# Designing a minibinder for a DUF3263 protein

The target is a DUF3263 domain-containing protein from Actinomycetes, and the sequence used may be one domain of it.

Target sequence: MTTDGHQPLSERDRAIIRAAAGTHRDASEELAALTYASGMSLAKTWQRLAELMADQEAWEAEPVAMDLLQRRRRATGARGRRRSTSGA

Starting binder, 71 residues: SDEIERFVERLARRARELASAGYSLEDILDALFEMLMEFRARRGGDMSPEEEERFDREVDRIVERAIAAAQ

Computed backbone of the complex, before any changes:
């Protein structure tokens, strides 16, 4: 009960984070899930997600989802590298 | 403003470049997300409410076109 006295992430914030970290059939479904979770335009949803990824409280609340998001950005944003090599 | 229009044009061009290079829609959208984050961080929120609404519409339109092109 002692954790109830603080201002946790909003329910919307958590829904946005989870939608972003979730497994989706394709990118179109991911975007639909994000905007559905947020109830906002994509641009505003993306801006909120970026703020949450910089928010320590959000990381403490959703550490696995945030780690997945960070890993995905590395895999895709690094000049599109990932055509070939696998481990070893 | 001219800065906003230039950014929107750059965003649209980047989406087309990545599509032409064969990147997946997911990769394209992640790249656009990163560009948007950097732009907003640099501006510090100078847009008027009217500019912000127009900016949001233009970003959404760019993404919708990227999705359509990927199908």
């Amino acid at each position: 009960m002692t954790t109830d006295g603080h201002q946790p992430l909003s329910e919307r914030d958590r829904a946005i984070i989870r939608a972003a970290a979730g497994t989706h059939r394709d990118a179109s479904e991911e975007l639909a899930a994000l905007t559905y979770a947020s109830g906002m335009s994509l641009a505003k949803t993306w801006q909120r997600l970026a703020e949450l990824m910089a928010d320590q409280e959000a990381w403490e609340a959703e550490p696995v989802a945030m780690d997945l998001l960070q890993r995905r950005r590395r895999a895709t944003g690094a000049r599109g590298r990932r055509r070939s090599t696998s481990g070893a | 403003s001219d800065e906003i229009e230039r950014f929107v044009e750059r965003l649209a061009r980047r989406a087309r470049e990545l599509a032409s290079a064969g990147y997946s829609l997911e990769d394209i959208l992640d790249a656009l997300f990163e560009m948007l984050m950097e732009f907003r961080a640099r501006r510090g929120g100078d847009m008027s409410p009217e500019e912000e609404e127009r900016f949001d519409r233009e970003v959404d339109r760019i993404v919708e076109r990227a999705i359509a092109a990927a199908q």

The site is mostly helical. It includes target residues Ala27, Glu30 and Leu31, a stretch from the loop residue Ser41 to Met53, and Arg73 and Thr76. The binder faces it with its second and third helices.

All structures here are models, so every effect on binding is a prediction, not a measurement. Each design carries one new binder mutation and is compared with the reference, the best design up to that point.

## Polar edges and a connecting loop

What happens when glutamate 52, in helix 3, is mutated to aspartate?

Result: Predicted binding is essentially unchanged, and the starting design remains the reference. Glu52 only grazes the target's Lys44 and Gln47, while the shorter Asp52 forms a salt bridge with Lys44. An ion pair at the edge of an interface competes with water, which may explain why this one adds nothing noticeable.

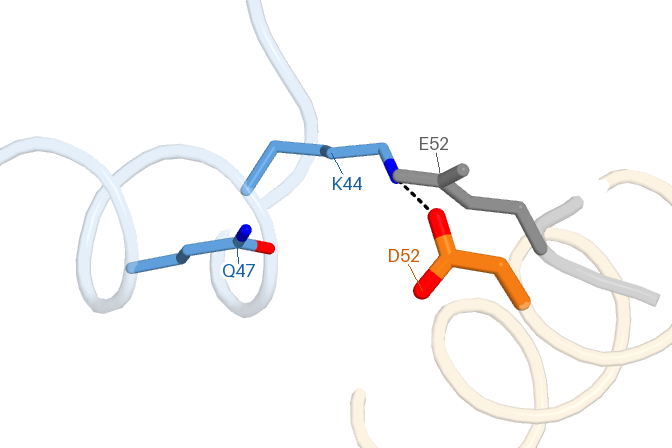
Glutamate 52 to aspartate beside target Lys44 and Gln47, with the old side chain in gray, the new one in orange and target residues in blue. In every panel, a dashed line is a polar contact in that particular model; the text counts only contacts that most of the models share.

How does the complex respond to mutating aspartate 60 to valine, also in helix 3?

Result: The mutation is predicted to destabilize the complex greatly and is dropped. Asp60 hydrogen-bonds to the backbone of target Ala43, which valine's hydrocarbon side chain cannot do. The variant has no reliable modeled position on the target, suggesting that this bond helps hold the binder in place.

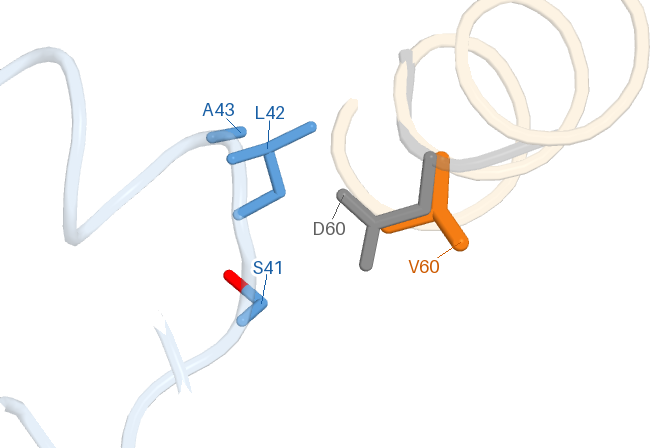
Aspartate 60 to valine, overlaid on the reference pose near target Ser41, Leu42 and Ala43.

What is the effect of changing glutamate 26 to glutamine in helix 2?

Result: This is predicted to boost binding, and the design becomes the reference. Glu26 has a salt bridge with target Arg72 but lies close to the like charge of target Glu30. Neutral Gln26 hydrogen-bonds to Glu30 instead. The binder's Asp30 takes over the Arg72 bridge, though it too comes near Glu30. Relieving repulsion at position 26 is a plausible source of the gain.

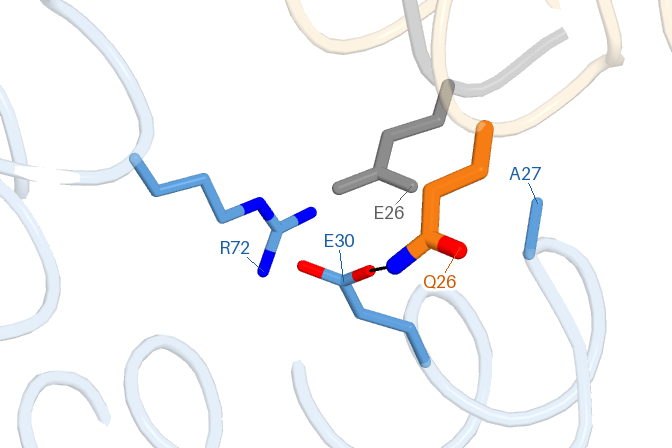
Glutamate 26 to glutamine, with target Ala27, Glu30 and Arg72.

What follows from mutating glycine 44 to leucine, in the loop between helices 2 and 3?

Result: The change is predicted to diminish binding, so glycine stays. Neither residue touches the target consistently. Elsewhere, binder Asp56 loses a hydrogen bond that it makes to target Gln47 in the reference, and binder Asp30 moves away from target Glu30. Glycine allows backbone angles that leucine disfavors, so an altered loop may shift the helices.

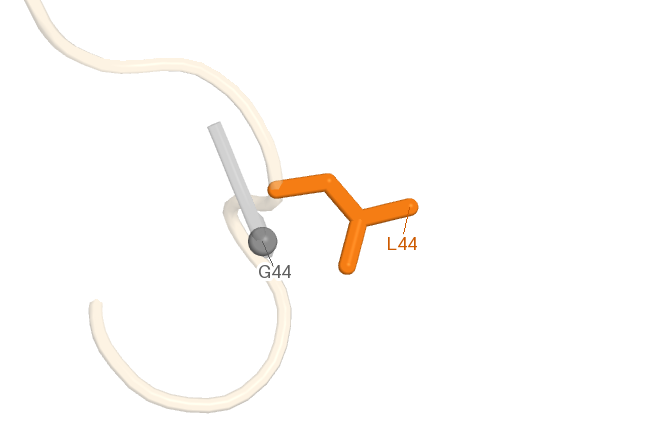
Glycine 44 to leucine, with the old binder overlaid on the new pose and no target residue near enough to draw.

## The helical face around target Trp46 and Gln47

How does a design fare with arginine 40 mutated to tyrosine in helix 2?

Result: Tyrosine is predicted to stabilize the complex, and it joins Gln26 in the new reference. Arg40 lies against target Gln47, hydrogen-bonds to it and forms a salt bridge with target Glu51. Tyr40 gives up those polar bonds and rests against Gln47 and Ala50. Binder Phe55 and Asp56 also lose contact with Gln47, and Ile67 loosens from target Leu31. The flat ring may cover this patch well enough to outweigh the losses.

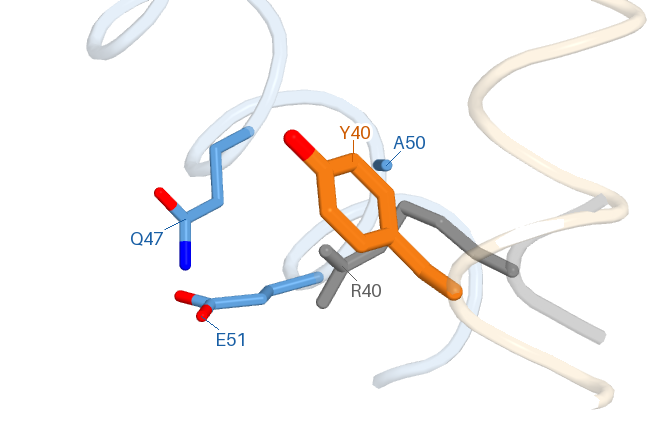
Arginine 40 to tyrosine, with target Gln47, Ala50 and Glu51.

What does mutating phenylalanine 33 to aspartate do, midway along helix 2?

Result: It is predicted to diminish binding severely and is not kept. Phe33 nestles among the target's Trp46, Leu49, Ala50, Met53 and Arg73. With aspartate, the model cannot place the binder with confidence. A small, charged side chain probably leaves this largely hydrophobic patch unfilled and is costly to bury.

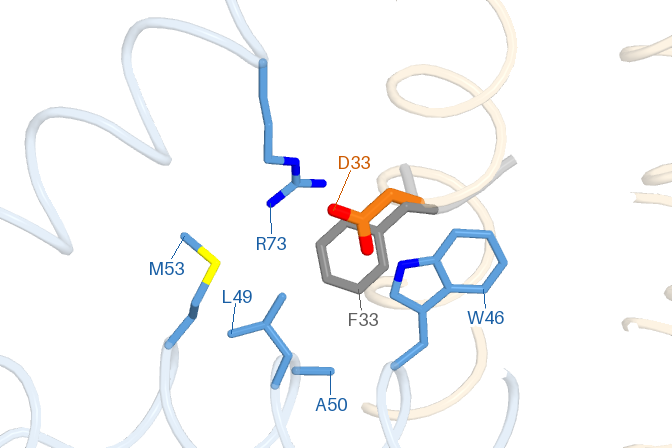
Phenylalanine 33 to aspartate, with target Trp46, Leu49, Ala50, Met53 and Arg73.

Near the end of helix 3, what comes of mutating isoleucine 67 to tryptophan?

Result: The complex is predicted to be strongly destabilized, and isoleucine stays. Ile67 brushes target Leu31, whereas Trp67 brushes target Ser28, and binder Tyr23 loses contact with target Arg83. Such light contacts do not explain so large an effect. The bulky ring might disturb how the binder's own helices fit together.

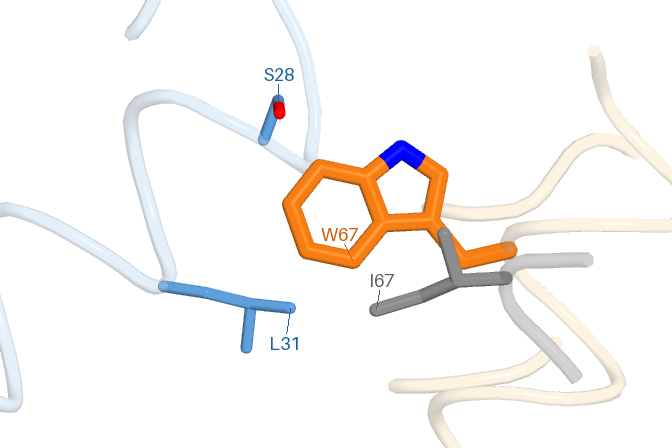
Isoleucine 67 to tryptophan, with target Ser28 and Leu31.

What happens when aspartate 56 is mutated to asparagine in helix 3?

Result: The mutation is predicted to boost binding and is carried forward with Gln26 and Tyr40. Asp56 touches target Ala43 and forms a salt bridge with target Lys44. Asn56 sits against both and hydrogen-bonds to target Gln47. Nearby, binder Asp60 gains a hydrogen bond to target Ser41 and closer contact with Ala43. A neutral amide, able to donate and accept hydrogen bonds, seems to suit this spot better than a charge.

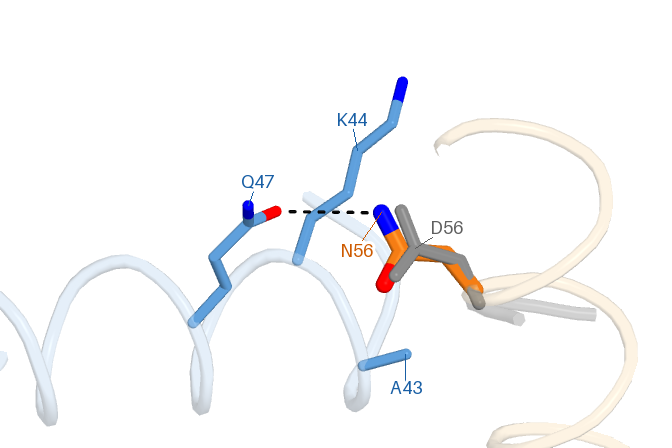
Aspartate 56 to asparagine, with target Ala43, Lys44 and Gln47.

How does mutating phenylalanine 33 to tyrosine affect the design?

Result: It is predicted to destabilize the complex greatly, so Phe33 is retained. In this reference, Phe33 contacts target Trp46, Leu49 and Met53. Tyr33 keeps Trp46 but trades the others for target Arg73. The binder's Glu34 loses its salt bridge with Arg73, Met37 leaves target Met53, and Tyr40 leaves target Ala50. Together with the aspartate design, this suggests that the patch accepts polar groups poorly, even a hydroxyl on the same ring.

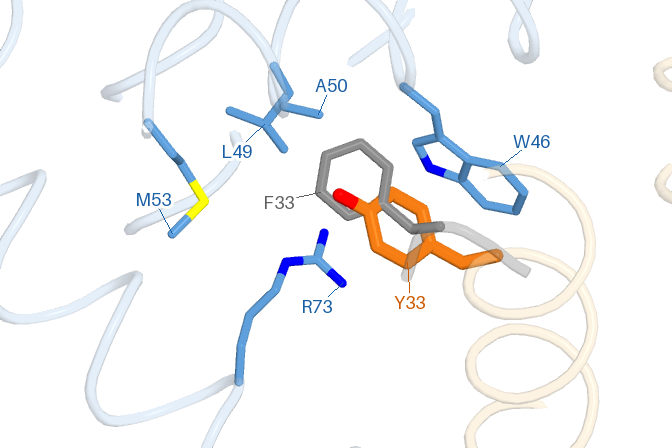
Phenylalanine 33 to tyrosine, with target Trp46, Leu49, Ala50, Met53 and Arg73.

And what of asparagine 56 to glutamate?

Result: Glutamate is predicted to diminish binding sharply, and Asn56 stays. Glu56 still lies against target Ala43 and Lys44 but lacks the hydrogen bond to target Gln47. The bonds from binder Glu52 to Gln47 and from binder Asp60 to target Ser41 also vanish, although binder Leu32 gains contact with target Trp46. Both acids tried here trail asparagine, which points to a local hydrogen-bond network that prefers the amide.

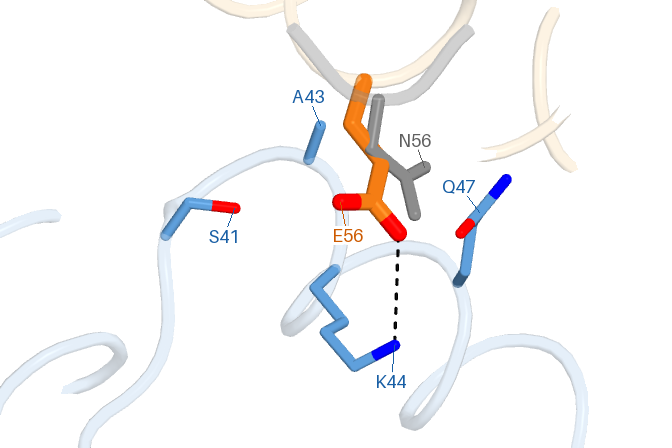
Asparagine 56 to glutamate, with target Ser41, Ala43, Lys44 and Gln47.

## Helix 2 and the loop before it

In the loop leading into helix 2, what is the effect of serine 24 to leucine?

Result: Predicted binding stays about level, and the reference stands. Neither side chain makes lasting contact with the target, so the added hydrophobic surface has no steady partner there. The binder's neighboring Tyr23 gains contact with target Gly80, with no evident benefit.

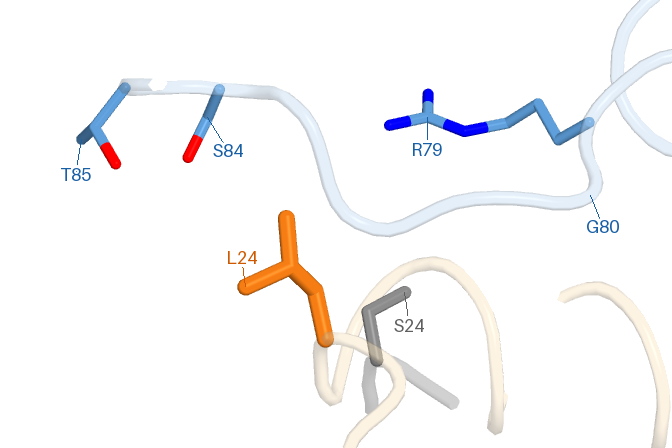
Serine 24 to leucine, with target Arg79, Gly80, Ser84 and Thr85.

What happens if methionine 37 is mutated to proline within helix 2?

Result: Proline is predicted to destabilize the complex severely and is discarded. Met37 covers target Ala50 and Met53, while Pro37 reaches only Ala50. Binder Tyr23 gains contact with target Gly80, but Tyr40 slips off Ala50, and Asn56 and Asp60 lose their hydrogen bonds to target Gln47 and Ser41. Proline lacks the backbone NH that a helix relies on, so a distorted helix could account for these scattered losses.

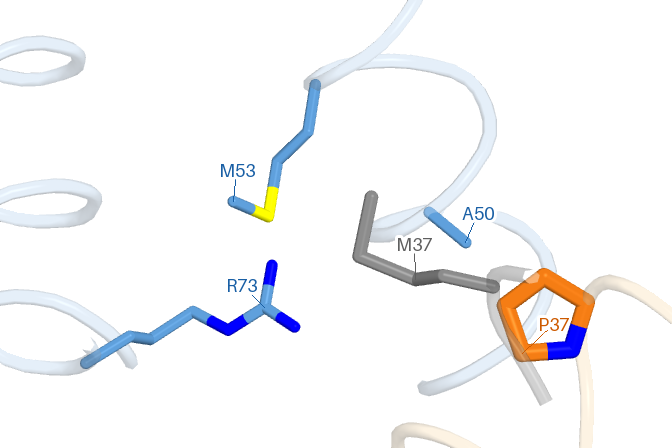
Methionine 37 to proline, with target Ala50, Met53 and Arg73.

How does a design with glutamine 26 mutated to lysine compare?

Result: The predicted stability of the complex hardly moves, so Gln26 stays. In this reference, Gln26 only skims target Ala27 and Glu30, whereas Lys26 forms a salt bridge with Glu30. Since the neutral and positive residues perform alike, the earlier gain probably owes more to removing the negative charge than to any particular bond.

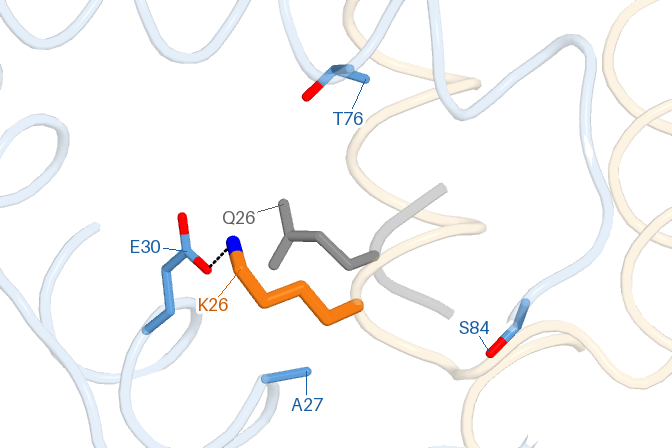
Glutamine 26 to lysine, with target Ala27, Glu30, Thr76 and Ser84.

What comes of mutating leucine 36 to methionine in helix 2?

Result: This mutation is predicted to diminish binding and is not adopted. Both side chains rest on target Trp46. With methionine, binder Leu32 and Val59 gain contact with that ring while Leu29 loses it. The contacts alone do not explain the decline, though branched leucine may fit more snugly than flexible methionine.

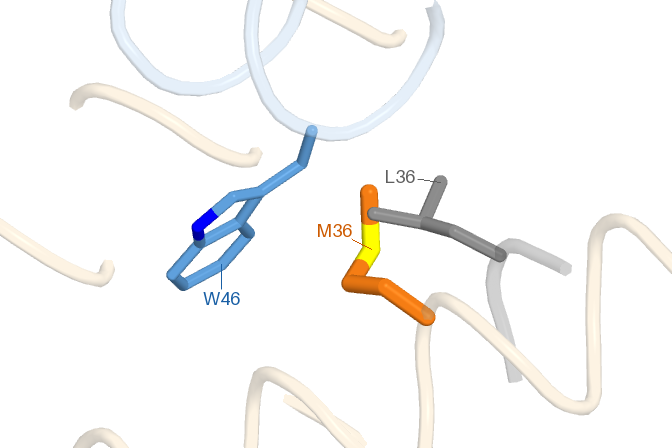
Leucine 36 to methionine, with target Trp46.

## Helix 3 and the binder's rim

What does valine 63 to arginine do in helix 3?

Result: A large destabilization of the complex is predicted, and valine is kept. Val63 fits against target Leu42 and Trp46, while the arginine design finds no dependable binding arrangement. A long, charged side chain is probably hard to accommodate against these hydrophobic residues.

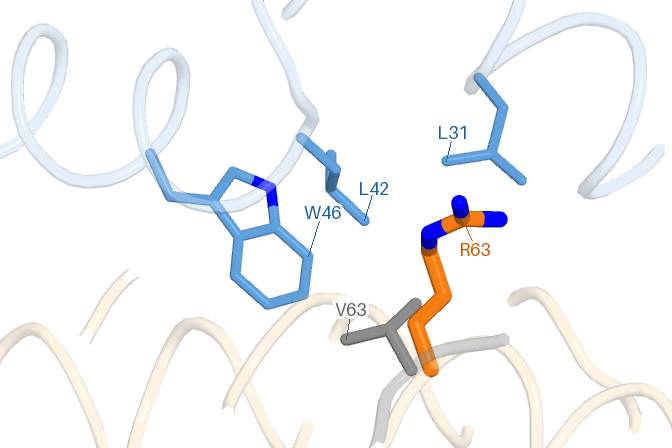
Valine 63 to arginine, with target Leu31, Leu42 and Trp46.

How does the design respond when aspartate 60 is mutated to lysine?

Result: Lysine is predicted to diminish binding greatly, so Asp60 remains. Asp60 sits against target Ala43 and hydrogen-bonds to its backbone and to target Ser41. Lys60 makes no steady target contact. Binder Glu52 switches from target Gln47 to a salt bridge with Lys44, and binder Phe55 meets Ala43. Meanwhile, binder Leu29 and Glu34 lose target Trp46 and Arg73, respectively. Neither lysine nor valine offers a side-chain hydrogen-bond acceptor, which is likely what this position needs.

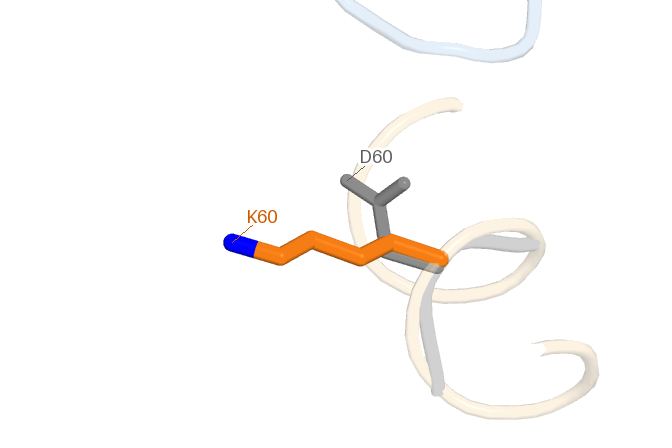
Aspartate 60 to lysine, with the old binder overlaid on the new pose and no target residue near enough to draw.

What is the effect of mutating the loop residue serine 24 to histidine?

Result: No appreciable change in binding is predicted, and serine stays. Like serine and leucine, histidine has no consistent contact with the target, so this position appears tolerant.

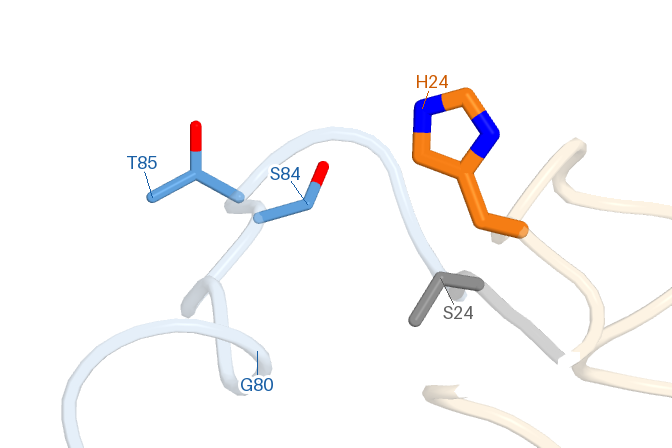
Serine 24 to histidine, with target Gly80, Ser84 and Thr85.

## What this target wants from a binder

The best design combines glutamate 26 to glutamine, arginine 40 to tyrosine and aspartate 56 to asparagine. It is predicted to bind far better than the starting design, and its interface is modeled with confidence.

Final binder: SDEIERFVERLARRARELASAGYSLQDILDALFEMLMEFYARRGGDMSPEEEERFNREVDRIVERAIAAAQ

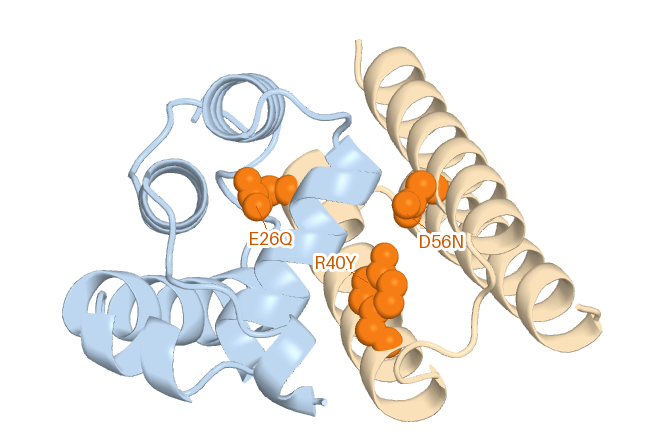
The final complex, with the target in pale blue, the binder in pale orange and side chains that differ from the start as orange spheres.

The predictions favor a hydrophobic center around target Trp46, formed by binder Leu29, Phe33, Leu36 and Val63. Position 33 does best with a nonpolar ring, 36 with leucine and 63 with a compact hydrophobic side chain. Binder Met37 and Tyr40 extend the cover over target Ala50, Met53 and Gln47, while Ile67 meets target Leu31.

Around that center, the models favor precise hydrogen bonding: an acceptor at binder position 60 for target Ser41 and the Ala43 backbone, and asparagine at 56 for target Gln47. Binder position 26, near target Glu30, can be neutral or positive, and position 24 accepts varied side chains.

The predictions argue against polar groups at binder position 33, arginine at 63, acids at 26 or 56, valine or lysine at 60, tryptophan at 67, proline within helix 2 and leucine in place of the loop's Gly44. Extra salt bridges at the rim bring no predicted gain in these designs, so the models give priority to the hydrophobic fit and the hydrogen bonds beside it.